Side-chain swaps in a minibinder against a PTS EIIB protein

The target is a PTS EIIB type-1 domain-containing protein from Enterobacteriaceae.

Target sequence: MNELKQADIDRLIERVGGRDNIATVSHCITRLRFVLRQPANARLKEIEQLPMVKGCFTNAGPFQMVIGTEVGDYYKAQLDATGKAHTDKEQAKKPLVRT

Starting binder sequence: SELRRRRKFNKNADFVIRQSKKFQKKTGIPIDIKKFKKEMKRLKRVAKKKGVDAAIDELEVFLKNMVKKLGPSKNQDVIDLKDHLEDTIKILRN

Folding the sequences together gives this model.
Amino acid sequence: MNELKQADIDRLIERVGGRDNIATVSHCITRLRFVLRQPANARLKEIEQLPMVKGCFTNAGPFQMVIGTEVGDYYKAQLDATGKAHTDKEQAKKPLVRT
Amino acid sequence: SELRRRRKFNKNADFVIRQSKKFQKKTGIPIDIKKFKKEMKRLKRVAKKKGVDAAIDELEVFLKNMVKKLGPSKNQDVIDLKDHLEDTIKILRN
């Protein structure tokens, strides 16, 4: 059983250049995707050393990491750690339009 | 261990089938799910009988043919499935 560790979530954030370097987080079937403000700040060799990262792709566009079948869990953890907006189900989280 | 590797192979084979079914339901693009299931059952047997590396090699051929049949596409669902099929081999060989 792969166990998601908060330390690995935090290390990934650091190794992609920090929380402020992450513009958006998304995922597909097996890949976690970050749009990075400064892609050159991503430390690829150190990212690939993380146990959940099976490979990296740095083609023009988002920074992509192969995670595997558990990518959804890592996506949620990255949203929580970076403070990025969740899906519509998470919309209730502190909207500015409240009275 | 070989048992751990077989469990990982079986898990990923089941996941590929599940994602292919979701893809077909979402997009309407036909996938021969019966053929997929039959081949994955056969490859689980290959993993047990001949070893996981032999099964991965045969799976790679099968998945590459599926990627080829899907062809070039700008449809994001097709792109994501093709990426998943290619990633499966990388995951299993890691």

All structures and outcomes here are computed rather than measured, and real binding may differ.

1. Once threonine in place of Phe15 and tyrosine in place of Asp87 are introduced, the starting design becomes a far weaker predicted binder. Originally, Phe15 on binder helix 1 rests against target Ile29 and Thr69. Asp87 on helix 4 forms a salt bridge with target Arg31, hydrogen-bonds to Thr30 and touches Val66. The variant cannot be placed reliably on the target, and either swap could be responsible. The starting design remains the current lead.

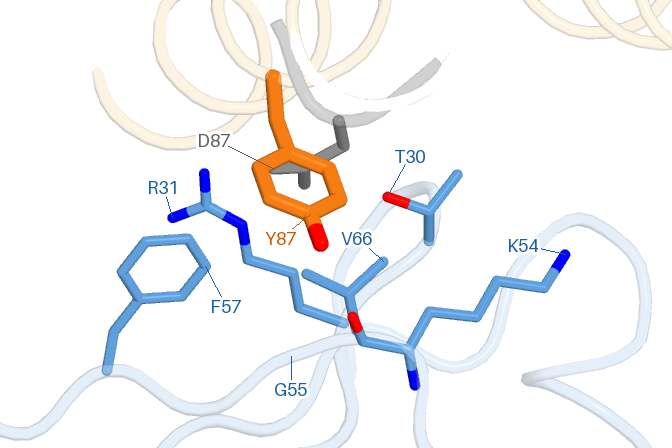
Tyrosine in place of Asp87 near target Thr30, Arg31 and Val66, with the old side chain gray, the new one orange and target residues blue. Dashes in these pictures mark polar contacts in a single prediction; some don't hold up in repeat predictions, and the text doesn't count them.

2. Taken alone, glutamine in place of Ile91 is expected to give much weaker binding than the current lead. Ile91, on helix 4, nestles against target Thr30, Val66 and Gly68. No dependable complex emerges with glutamine, whose polar amide probably suits this largely nonpolar patch poorly.

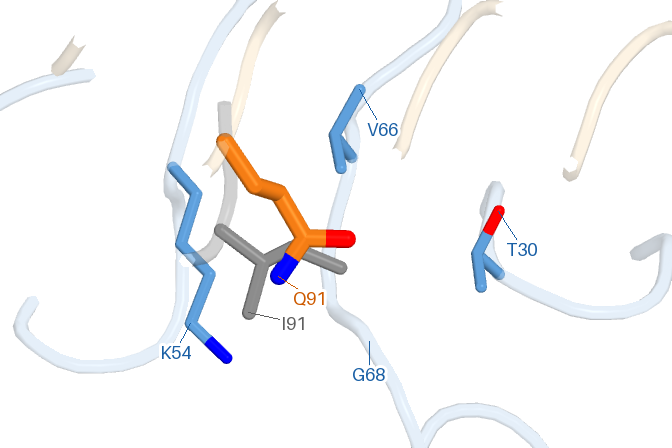
Glutamine in place of Ile91, with target Thr30, Val66 and Gly68.

3. In the prediction, isoleucine in place of Asp80 with asparagine in place of Asp87 appears to compromise binding severely. These helix 4 aspartates pair with target Arg33 and Arg31, respectively. Removing both charges may explain why the binder's position becomes uncertain, though the two effects cannot be separated.

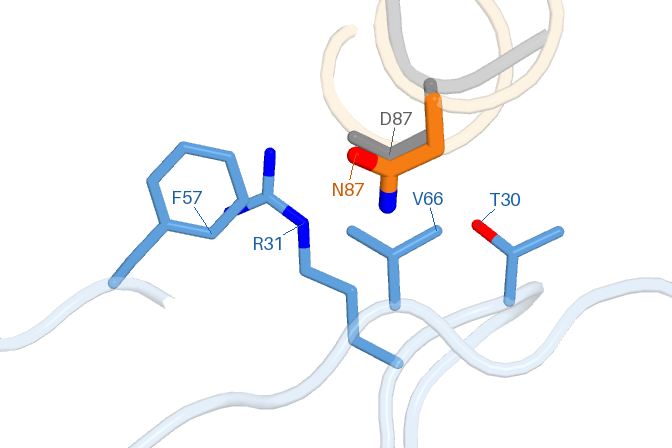
Asparagine in place of Asp87, overlaid on the earlier design's pose, with target Thr30, Arg31 and Val66.

4. With histidine in place of Lys11, the design becomes a much tighter predicted binder. Both side chains reach from helix 1 to touch and hydrogen-bond with target Thr69, so the contacts do not explain the gain. The less flexible histidine may cost less to hold in position. This variant becomes the current lead.

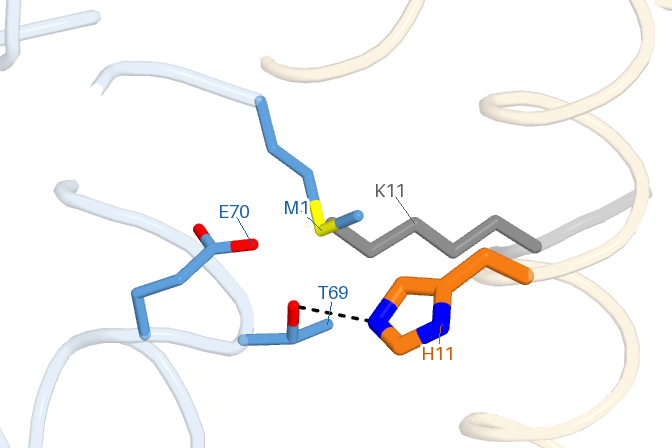
Histidine in place of Lys11, with target Met1, Thr69 and Glu70.

5. On its own, serine in place of Asp80 is predicted to give weaker binding than the current lead. The salt bridge to target Arg33 disappears, leaving only a glancing contact with target Ile29. A short, neutral hydroxyl side chain seems a poor substitute for a carboxylate facing arginine.

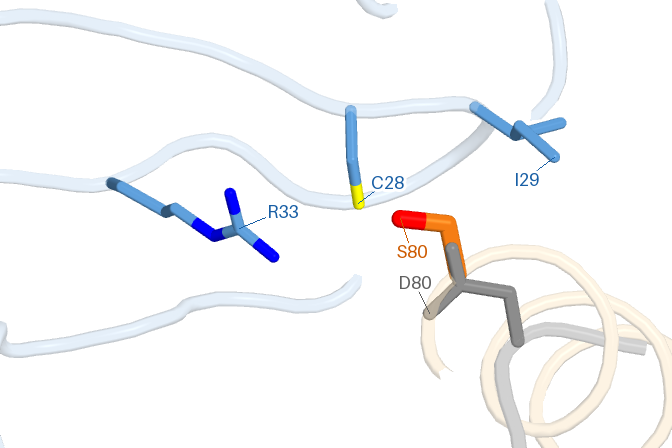
Serine in place of Asp80, with target Cys28, Ile29 and Arg33.

6. As modelled, proline in place of Asp83 appears to weaken binding sharply. Asp83, on helix 4, lies against target Arg31 and forms a salt bridge with it. Proline removes the charge and lacks the backbone hydrogen-bond donor a helix needs, so distortion may explain why no credible bound arrangement is found.

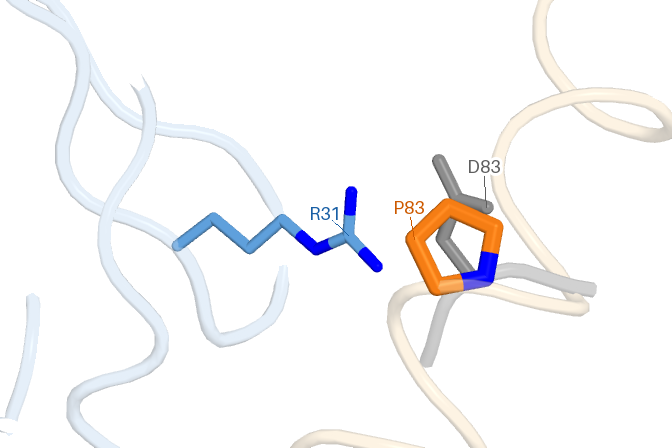
Proline in place of Asp83, overlaid on the earlier design's pose, with target Arg31.

7. Once lysine stands in place of Asp83, the design becomes a far weaker predicted binder. Its placement is again uncertain. Lysine is comfortable in helices, so the likelier cause is its positive charge repelling target Arg31, which aspartate attracts.

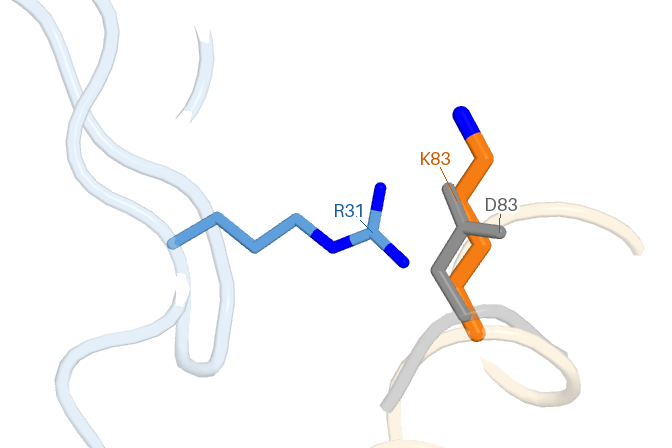
Lysine in place of Asp83, with target Arg31.

8. The variant with valine in place of Phe15 is expected to bind less tightly than the current lead. Valine still meets target Thr69 but loses Ile29, suggesting that it is too short to span the two loops. A new packing contact between binder Asp87 and target Thr30 apparently does not compensate.

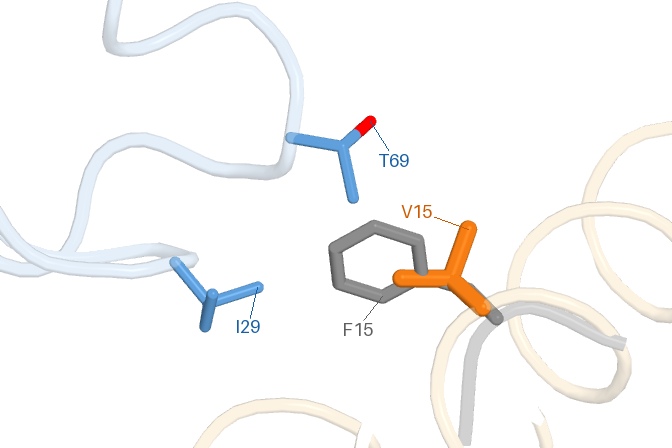
Valine in place of Phe15, with the old binder overlaid on the new pose beside target Ile29 and Thr69.

9. By the computation, isoleucine in place of Lys90 appears to boost binding. The lysine, on helix 4, only grazes target Lys54 and Phe57, whereas isoleucine settles against both. Its hydrocarbon plausibly suits the aromatic ring and the nonpolar stem of Lys54, and it removes a like charge. Binder Asp87 also gains packing against target Thr30. The swap joins His11 in the current lead.

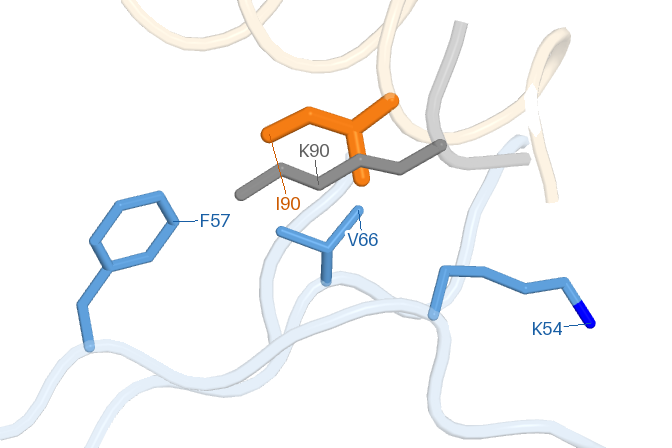
Isoleucine in place of Lys90, with target Lys54, Phe57 and Val66.

10. With tyrosine in place of Phe15, predicted binding becomes neither clearly tighter nor weaker. The ring still covers target Ile29 and Thr69, and a hydrogen bond forms to the Ile29 backbone. That bond may merely repay the cost of taking the hydroxyl out of water. The current lead keeps Phe15.

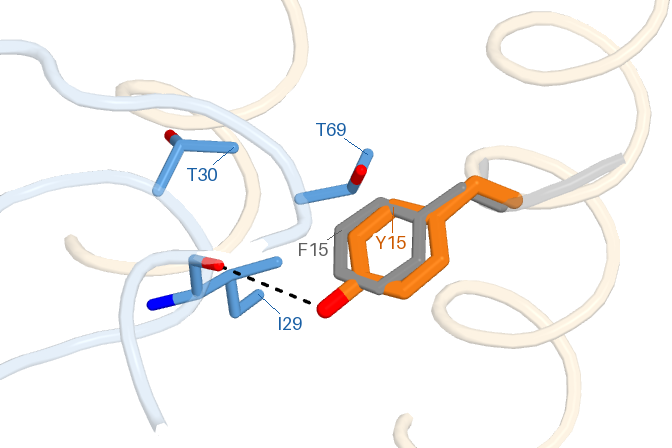
Tyrosine in place of Phe15, with target Ile29, Thr30 and Thr69.

11. Taken together, phenylalanine in place of Leu81 and arginine in place of Glu86 are expected to give tighter binding than the current lead. Both sit on helix 4. Position 81 only brushes target Ile29 before and after, position 86 has no lasting target contact, and binder Asp83 loses a salt bridge it had to target Arg33. These contacts do not explain the gain, and neither swap can be credited alone. Both are carried forward.

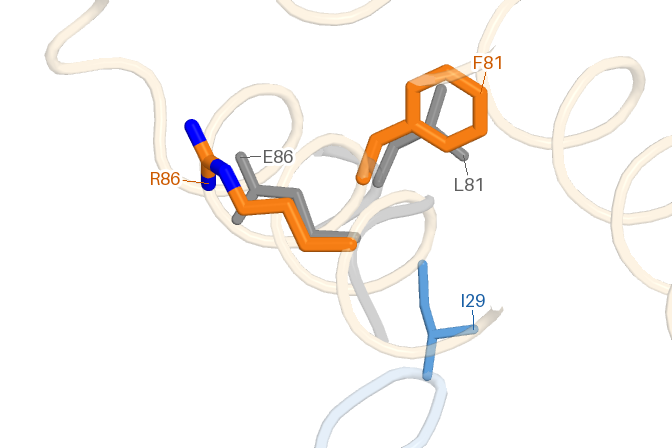
Phenylalanine in place of Leu81 and arginine in place of Glu86, with target Ile29.

12. In the prediction, glutamate in place of Asp80 appears to be neutral. Either acid touches target Cys28 and pairs with Arg33. Set beside the serine variant, this suggests that charge matters more here than exact length. Asp80 stays.

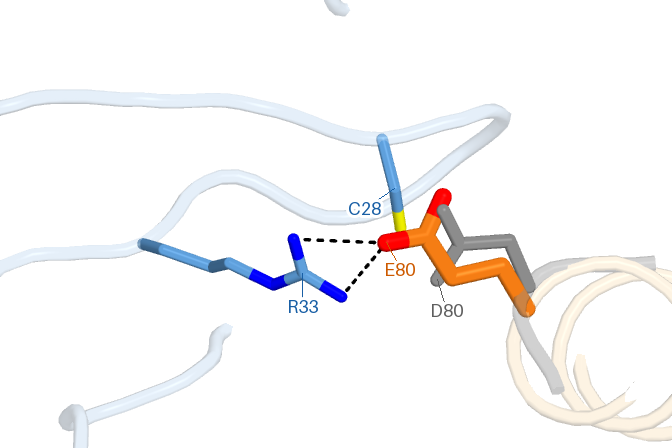
Glutamate in place of Asp80, with target Cys28 and Arg33.

13. Once leucine is introduced in place of Asp87, the design becomes a much weaker predicted binder. No reliable complex results. Leucine resembles aspartate in shape but can supply neither the hydrogen bond to target Thr30 nor the salt bridge to Arg31, so filling the space is apparently not enough.

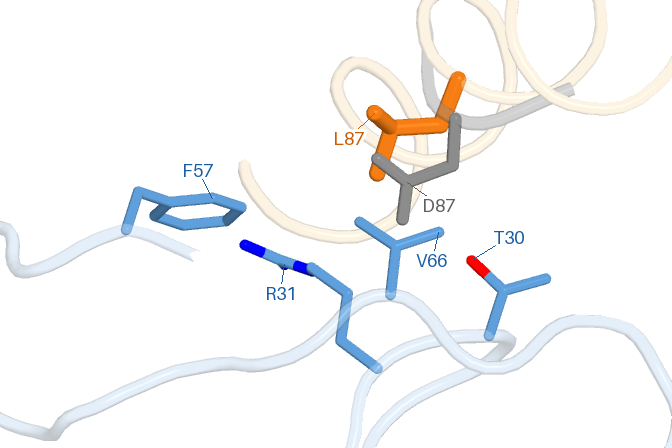
Leucine in place of Asp87, with target Thr30, Arg31, Phe57 and Val66.

14. The variant with glycine in place of Phe15 and leucine in place of Asp87 is expected to bind far less tightly than the current lead. Its position on the target is unresolved. The leucine swap causes a large predicted loss by itself, so any added cost of removing the ring from target Ile29 and Thr69 cannot be judged.

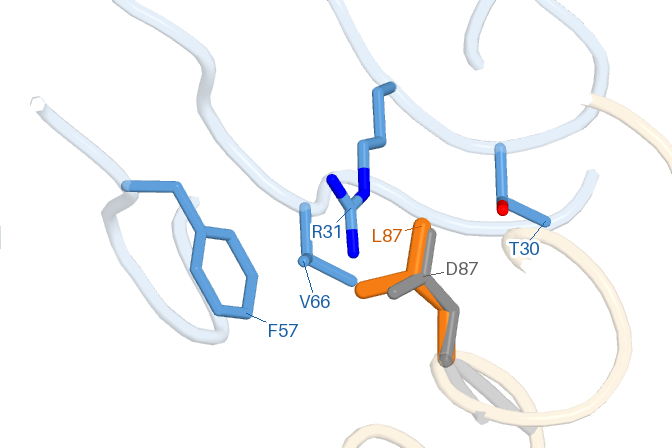
Leucine in place of Asp87, overlaid on the earlier design's pose, with target Thr30, Arg31 and Val66.

15. As modelled, leucine in place of Phe15 appears to compromise binding greatly. Leucine loses target Ile29 and scarcely reaches Thr69, while binder His11 loses both its hydrogen bond and its packing with Thr69. New contacts from binder Asp83 to target Arg33 and binder Ile90 to target Val66 do not offset this. The aromatic ring may help seat this whole stretch of helix 1.

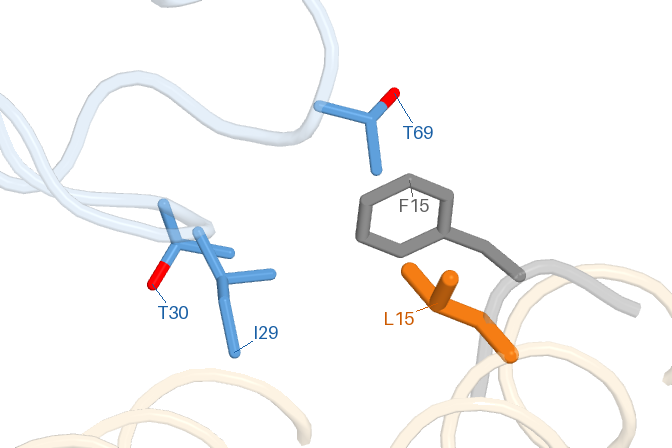
Leucine in place of Phe15, with target Ile29, Thr30 and Thr69.

16. With asparagine in place of Asp83, predicted binding stays about the same. The amide still lies against target Arg31, although the salt bridge is gone. Negative charge thus seems dispensable here, and the losses with proline and lysine more likely reflect helix distortion and repulsion. Asp83 is retained.

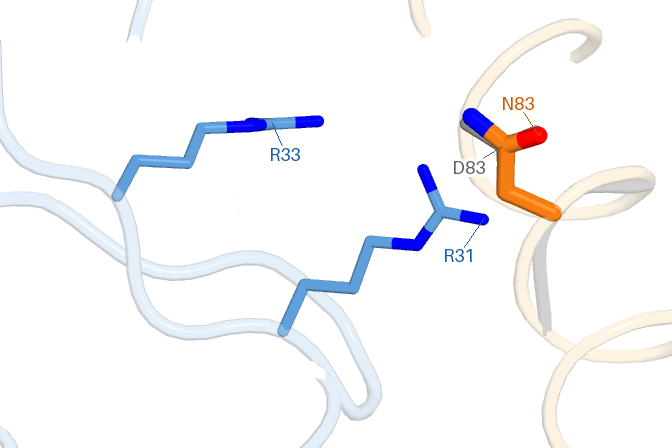
Asparagine in place of Asp83, with target Arg31 and Arg33.

The best design overall is variant 11, which carries His11, Phe81, Arg86 and Ile90 and is predicted to bind far more tightly than the starting design.

Final binder sequence: SELRRRRKFNHNADFVIRQSKKFQKKTGIPIDIKKFKKEMKRLKRVAKKKGVDAAIDELEVFLKNMVKKLGPSKNQDVIDFKDHLRDTIIILRN

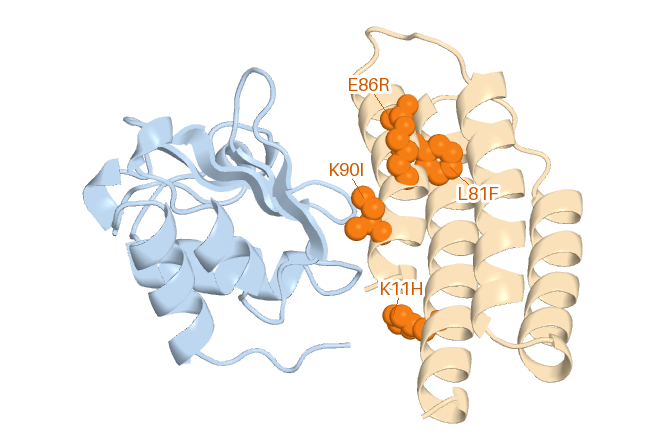
The final complex, with the target pale blue, the binder pale orange and side chains that differ from the start as orange spheres.

Against this target, the predictions favor a binder that engages through two helices. On helix 1, they prefer histidine to lysine at position 11, beside target Thr69, and an aromatic ring at 15, phenylalanine or tyrosine, spanning target Ile29 and Thr69. On helix 4, they favor aspartate at 87 for target Thr30 and Arg31, either acid at 80 for target Arg33, and aspartate or asparagine at 83. Isoleucine suits both position 90, against target Lys54 and Phe57, and position 91, against target Thr30, Val66 and Gly68. Binder Phe81 and Arg86 are favored as a pair, for unclear reasons. The predictions disfavor smaller aliphatic side chains at 15, serine at 80, proline or lysine at 83, loss of the carboxylate at 87, and glutamine at 91.